# An antibody Fv against a bacterial IraD/Gp25-like domain-containing protein

Target sequence: MVRQEQDVEEAIKIILLTRKGERPMRPEFGSDLHRLVFDPNDATSAGMAKRFVMEALARWEPRIEVTDVEAWADVADPGRLILSIHYQFLSTNSIRNLVFPYYVIPGEE

Starting Fv, numbered sequentially along each chain: VH: QVQLKQSGPGLVQPSQSLSITCTVSGFSLTDYLVHWVRQSPGKGLEWLGVIDDEGNTLYNTPFTSRLSINKDNSKSQVFFKMNSLQSNDTAIYYCARAYDKNSDAFDYWGQGTLVTVSA VL: DILLTQSPVILSVSPGERVSFSCRASQSINFLLHWYQQRTNGSPRLLIKYTEFKADGIPSRFSGSGSGTDFTLSINSVESEDIADYYCQQESGYPLTFGAGTKLELK

Co-folded model of the target and the binder:
Amino acid sequence: MVRQEQDVEEAIKIILLTRKGERPMRPEFGSDLHRLVFDPNDATSAGMAKRFVMEALARWEPRIEVTDVEAWADVADPGRLILSIHYQFLSTNSIRNLVFPYYVIPGEE
Amino acid sequence: QVQLKQSGPGLVQPSQSLSITCTVSGFSLTDYLVHWVRQSPGKGLEWLGVIDDEGNTLYNTPFTSRLSINKDNSKSQVFFKMNSLQSNDTAIYYCARAYDKNSDAFDYWGQGTLVTVSA
Amino acid sequence: DILLTQSPVILSVSPGERVSFSCRASQSINFLLHWYQQRTNGSPRLLIKYTEFKADGIPSRFSGSGSGTDFTLSINSVESEDIADYYCQQESGYPLTFGAGTKLELK
């Protein structure tokens, strides 16, 4: 139980943090989240983040169904977006929430 | 129990060809990528190439003209062939499994094949 | 090609000490870095994948951190079985490349 859930959480992070095109043998793998670096509007970035997360996980993590994605600017670190991903394990129908930070604007451009 | 077992010659004359067979068990070659890596005192660990789950290959540029990787999914075997060996090709040659189709982390390695190219 | 520079070349420590291994990339590799242990006469053994995720069966004393160009493998209390060579490997670009390794030895 805990091990299988930990494995899915690791996979979600790997999928979302991998930029599409980083893998020549698998250029479609990953997400478009890295494109948020070019968006100065936090509200627009949150909406795009939701779309990019749902598209990536629907394609690359078949063990789950994403039910909702929320995103908001980190008050303590405005270069960082907090992602809250609600998903359901298809095998057990268990519902989970993964919260992790994503840097929208790298430390330098 | 995932295993990669290697066979092939240990002593090779200059300009001859090297052939190594990597026989896998505990997983299917239709589900995983297999890479080849060699290790030598002069260059350390050096990636040579990969064969993917569909049989497509990618080789490290210096080896493109003399390296051939093939497989037989039904026999669970990956075949490594390298032509025109010279003394600087003396190394331990490994086959290694990538963690999953979308990863290049090598979670299981063969035992290695020591290849000595006589001077 | 992406160059991985490991430092130091040799780490000499006493049992029970904390040790850290450095790997620096010539360009950003995001989080796409893996760590391997190789004991004398053995094949490489995957320790840490993707900067921080321990492979199956790896003791809790091992951990990894970093991002971008600077990465660290740590052992919080060295044991005699940890005597080995340690290598980093990137998967951000082809060809895949390895560091030259850091040798861990006991005083």

All structures and binding effects described here are computed predictions, not measurements.

## The CDR-L1, CDR-L2 and CDR-H2 loops

The first variant has glutamate in place of VH Asp52 (CDR-H2) and lysine in place of VL Phe31 (CDR-L1). Predicted affinity decreases sharply. In the starting design, Asp52 rests against target Met25, and Phe31 covers target Ile14, Leu17 and Thr18. The variant cannot be placed reliably, but a charge on that largely nonpolar patch is a plausible cost.

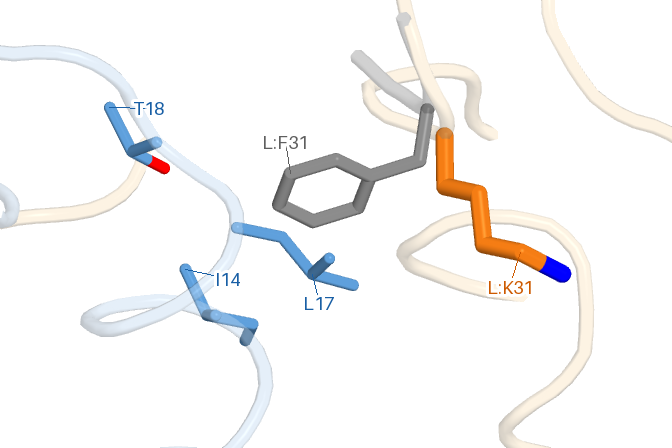
Lysine in place of VL Phe31 near target Ile14, Leu17 and Thr18, with the old side chain gray, the new one orange and target residues blue. Throughout, dashed lines are the polar contacts of just the one model drawn; the text follows the consensus of the predictions, so the two can differ.

With arginine in place of VL Tyr50 and phenylalanine in place of VL Asp56, both in CDR-L2, the modelled interface deteriorates. The parent's tyrosine lies against target Ile14 and hydrogen-bonds to target Arg23, while its aspartate pairs with target Arg3. The new binding mode is uncertain, though phenylalanine cannot form that salt bridge.

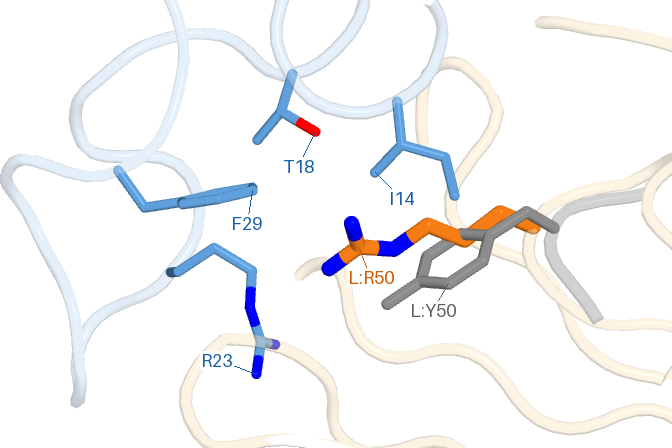
Arginine in place of VL Tyr50, with target Ile14, Thr18, Arg23 and Phe29.

Aspartate in place of VL Asn30 (CDR-L1), combined with isoleucine in place of VL Tyr50, also scores below the parent. Again no dependable pose emerges. Asn30 hydrogen-bonds to the backbone of target Leu17; aspartate lacks its amide donor, and isoleucine lacks the tyrosine's ring and hydroxyl, so either loss could matter.

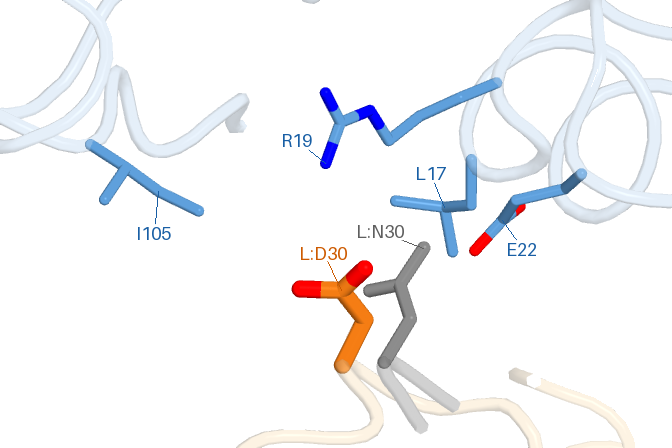
Aspartate in place of VL Asn30, with target Leu17, Arg19, Glu22 and Ile105.

Valine in place of VH Leu33 (CDR-H1) and isoleucine in place of VH Asn56 (CDR-H2) leave predicted affinity essentially unchanged. Valine only grazes target Arg26, as leucine does, and isoleucine adds a marginal touch on target Met25. Both positions seem peripheral, and the starting design remains the parent.

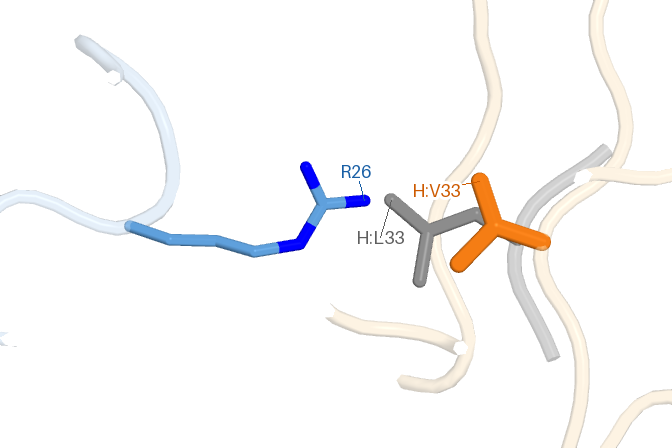
Valine in place of VH Leu33, beside target Arg26.

## The target loop from Thr18 to Met25 and the neighboring helix

The next variant carries lysine in place of VL Leu32 (CDR-L1) and arginine in place of VL Ser92 (CDR-L3). The modelled interface improves greatly, and this becomes the parent. Where leucine merely leans on target Glu22, lysine forms a salt bridge with it and a hydrogen bond to target Thr18. Arginine presses against Glu22, which serine hardly reaches, although it also nears the like charge of target Arg19. Together, the two bases probably complement this acidic spot.

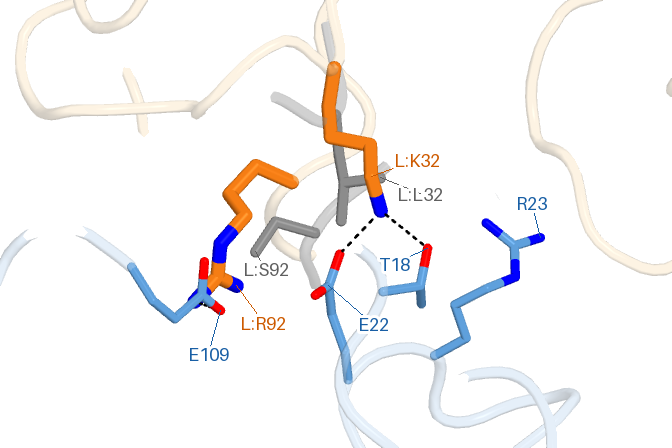
Lysine in place of VL Leu32 and arginine in place of VL Ser92, with target Thr18, Glu22, Arg23 and Glu109.

Tyrosine in place of VH Leu58 (CDR-H2) and leucine in place of VL Tyr50 score far below this new parent. Leu58 fits against target Pro24 and Met25, and Tyr50 against target Ile14. Both nonpolar contacts may depend on shape, but the variant's pose is too uncertain to tell.

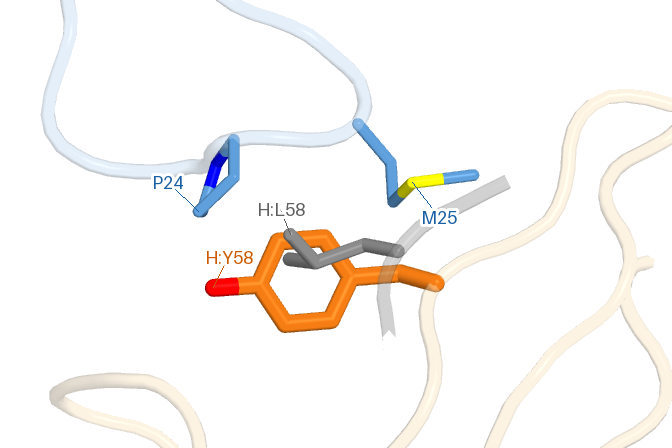
Tyrosine in place of VH Leu58, with target Pro24 and Met25.

Predicted affinity decreases with serine in place of VH Thr57 (CDR-H2) and alanine in place of VL Arg92. Serine gives up only a faint touch on target Met25, whereas alanine loses most of the contact with target Glu22. This suggests that the arginine is useful despite its proximity to target Arg19.

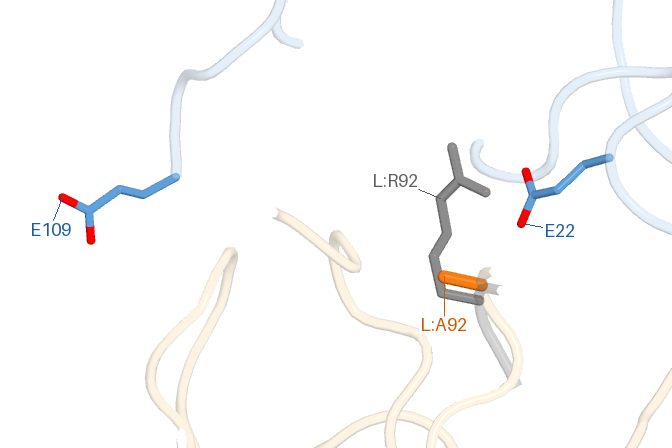
Alanine in place of VL Arg92, with target Glu22 and Glu109.

A variant with glycine in place of VH Thr57 and leucine in place of VL Phe53 (CDR-L2) scores far below the parent. It has no well-defined pose. Thr57 scarcely meets the target, while Phe53 lies on target Glu10 in a helix. Losing the flat ring or loosening CDR-H2 with glycine could each be responsible.

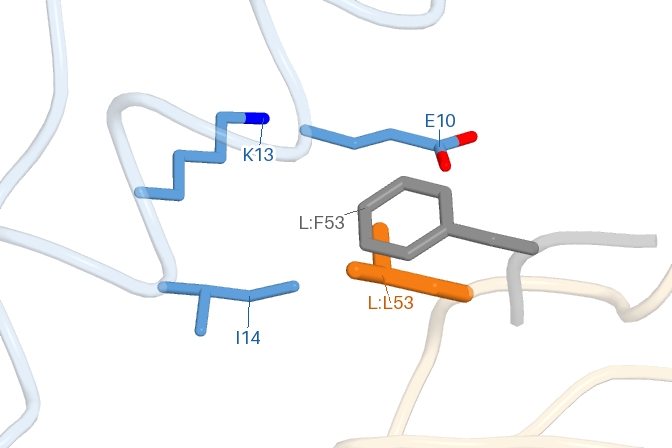
Leucine in place of VL Phe53, with target Glu10, Lys13 and Ile14.

## The heavy-chain loops and target Ile14, Arg23 and Arg26

When glycine stands in place of VH Leu33 and glutamate in place of VH Ser103 (CDR-H3), predicted affinity increases, and both mutations are kept. Glycine sheds a marginal contact with target Met25. Serine's backbone hydrogen bond to target Arg23 gives way to glutamate packing on target Ile14, and VH Tyr99 gains a hydrogen bond to target Asp7. The benefit may come from CDR-H3 settling differently.

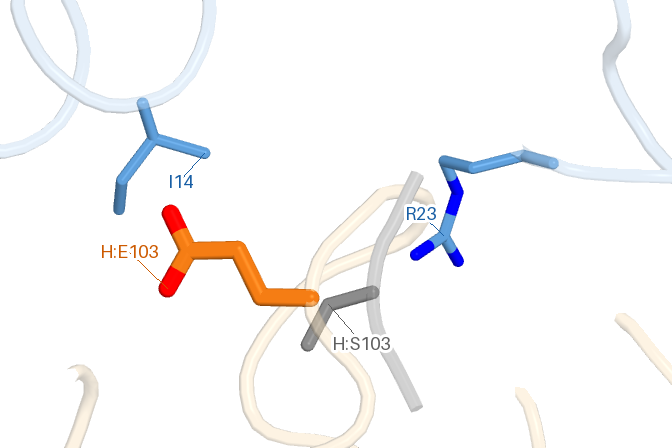
Glutamate in place of VH Ser103, with target Ile14 and Arg23.

Glutamate in place of VH Asp104 (CDR-H3), together with asparagine in place of VL Phe31, makes the modelled interface deteriorate severely. Aspartate's salt bridge with target Arg23 disappears although the charge is conserved, suggesting that side-chain length matters. Asparagine still meets target Leu17 but no longer covers target Ile14.

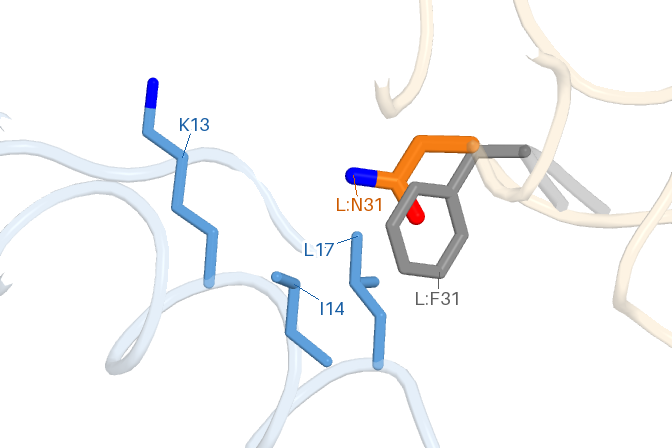
Asparagine in place of VL Phe31, with target Lys13, Ile14 and Leu17.

Glutamate in place of VH Asp52 returns, now with leucine in place of VL Tyr50, and the pair scores below the parent. Glutamate keeps its hold on target Met25 and adds a salt bridge with target Arg26; leucine contacts target Glu10 and Ile14. However, VH Val50 leaves Met25, and VH Glu103 approaches the like charge of Glu10. Repulsion or the missing ring may outweigh the new ion pair.

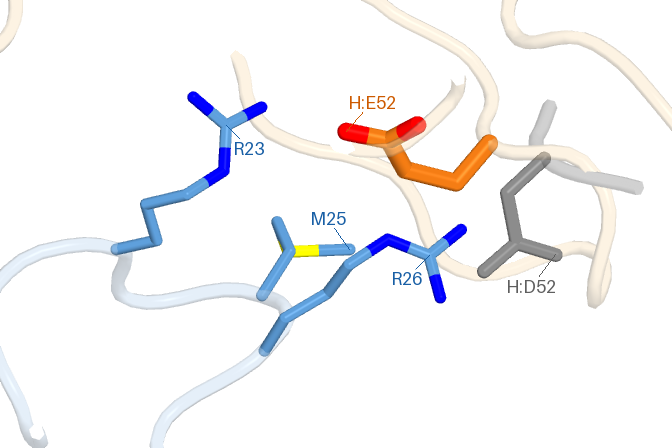
Glutamate in place of VH Asp52, with target Arg23, Met25 and Arg26.

With asparagine in place of VH Asp52 and valine in place of VH Asp107 (CDR-H3), the modelled interface improves, giving a new parent. Asparagine sits on target Met25 as aspartate does, and neither residue at 107 makes lasting contact. Several contacts elsewhere lapse, including that of VH Glu103 with target Ile14, so the contacts do not explain the gain. A neutral amide may be easier to bury against methionine.

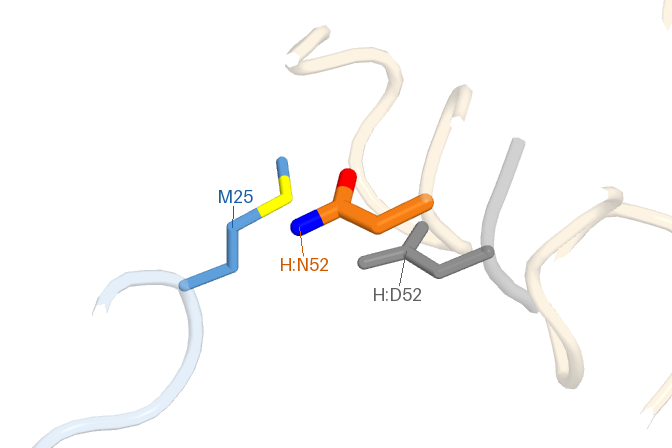
Asparagine in place of VH Asp52, beside target Met25.

## The CDR-H3 tip and the light-chain aromatics

Lysine in place of VH Leu58 and arginine in place of VH Tyr99 (CDR-H3) decrease predicted affinity. Lysine largely withdraws from target Met25, though VH Val50 and VL Tyr94 now contact it. Arginine forms a salt bridge with target Asp7, replacing tyrosine's hydrogen bond and packing. An exposed ion pair may not repay the close fit lost at these positions.

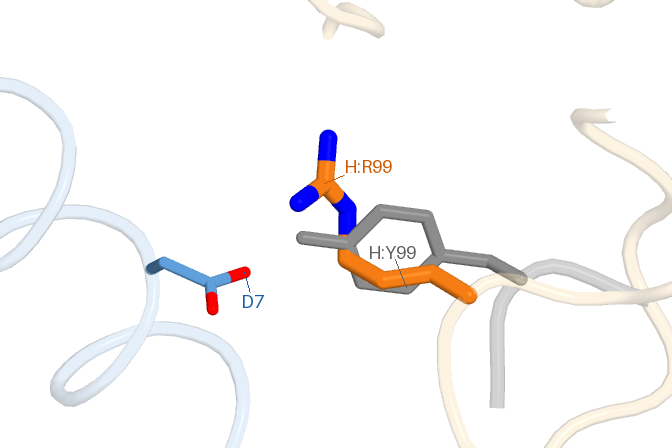
Arginine in place of VH Tyr99, beside target Asp7.

Another variant has tyrosine in place of VH Asn102 (CDR-H3) and leucine in place of VL Ser28 (CDR-L1). It scores below the parent. Tyrosine keeps the backbone bond to target Arg23 and spreads over target Arg26, Phe29 and Trp60, while leucine settles on target Glu108. Yet the hydrogen bonds from Asn102 to Arg26 and from VL Asn30 to target Leu17 vanish, and added bulk apparently does not compensate.

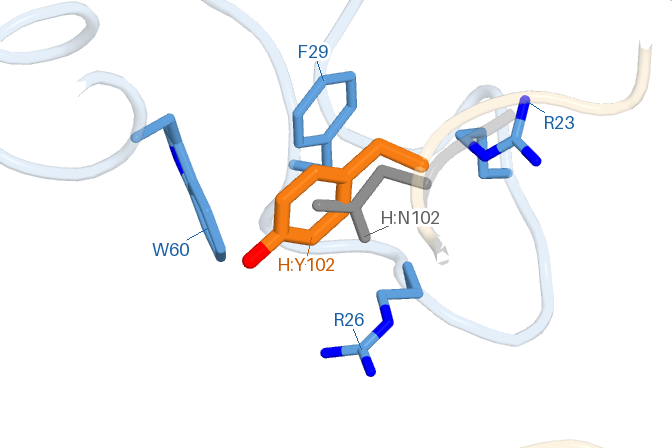
Tyrosine in place of VH Asn102, with target Arg23, Arg26, Phe29 and Trp60.

The modelled interface deteriorates with glutamine in place of VH Lys101 (CDR-H3) and tyrosine in place of VL Phe53. Glutamine removes a like-charge encounter with target Arg26 but forfeits lysine's packing and backbone hydrogen bond there. Tyrosine retains only target Glu10, whereas phenylalanine also covers target Lys13 and Ile14. These losses, and that of the VL Asn30 hydrogen bond, probably outweigh the relief from repulsion.

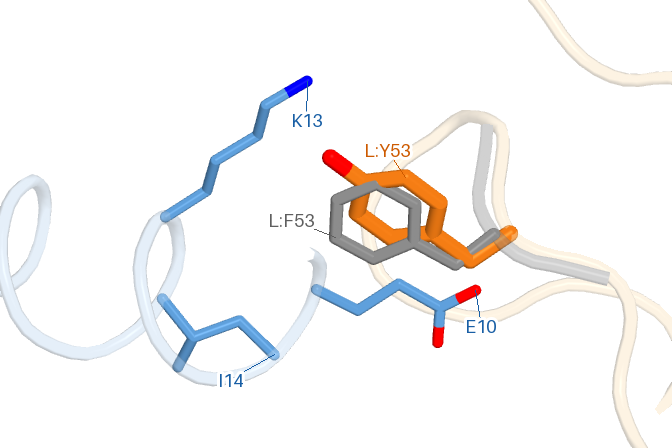
Tyrosine in place of VL Phe53, with target Glu10, Lys13 and Ile14.

Serine in place of VH Asn102 and asparagine in place of VL Tyr50 bring a large decrease in predicted affinity. Serine preserves the contacts with target Arg23 and Phe29 but, like tyrosine before it, misses the hydrogen bond to target Arg26. Asparagine still touches target Ile14, yet VL Phe53 slips off that residue and VH Tyr99 loses its bond to target Asp7, suggesting a wider loosening.

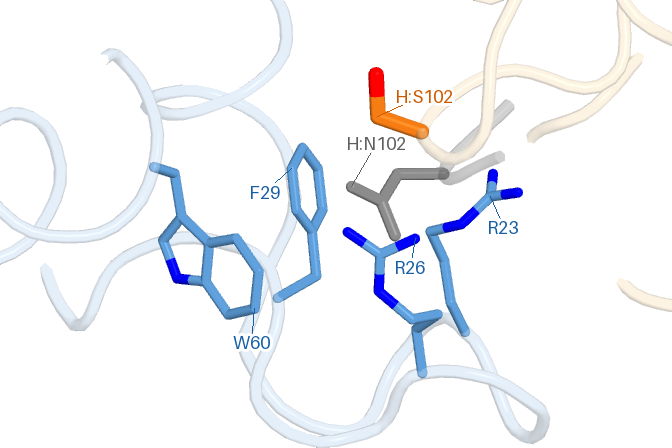
Serine in place of VH Asn102, with target Arg23, Arg26, Phe29 and Trp60.

## The interface as a whole

The best design carries VH Gly33, Asn52, Glu103 and Val107 with VL Lys32 and Arg92. It scores far above the starting design, and its interface is predicted with confidence.

Its sequence is: VH: QVQLKQSGPGLVQPSQSLSITCTVSGFSLTDYGVHWVRQSPGKGLEWLGVINDEGNTLYNTPFTSRLSINKDNSKSQVFFKMNSLQSNDTAIYYCARAYDKNEDAFVYWGQGTLVTVSA VL: DILLTQSPVILSVSPGERVSFSCRASQSINFKLHWYQQRTNGSPRLLIKYTEFKADGIPSRFSGSGSGTDFTLSINSVESEDIADYYCQQERGYPLTFGAGTKLELK

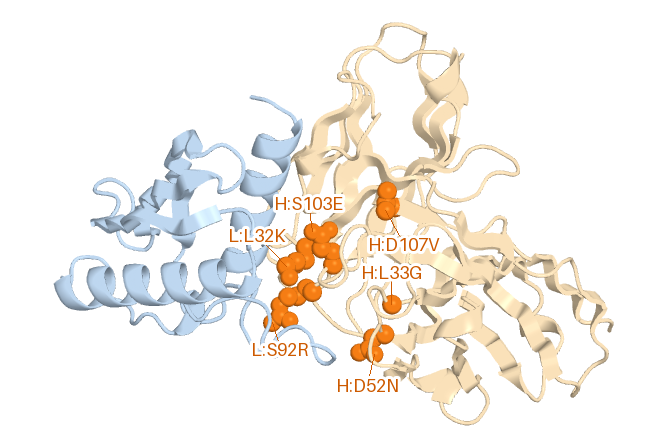
The final complex, with the target pale blue, the Fv pale orange and side chains that differ from the start as orange spheres.

Because mutations come in pairs, individual preferences remain inferences. The predictions favor aromatic rings at VL Phe31, Tyr50 and Phe53 over the target helix bearing Ile14, with VL Asn30 bonding to the backbone of target Leu17. They favor long basic side chains at VL 32 and 92 around target Glu22. Acids meet the target's arginines: VH Asp104 and VL Glu91 at Arg23, VH Asp53 at Arg26, and VL Asp56 at Arg3.

Target Pro24 and Met25 appear to suit uncharged neighbors, namely VL Tyr94, VH Asn52 and VH Leu58. In CDR-H3, the predictions favor keeping Tyr99 against target Asp7, and Lys101 and Asn102 hydrogen-bonded to target Arg26. They argue against replacing the three VL aromatics, since every variant that does so scores below its parent, against lengthening VH Asp104, and against trading established hydrogen bonds and packing for extra bulk or a new salt bridge.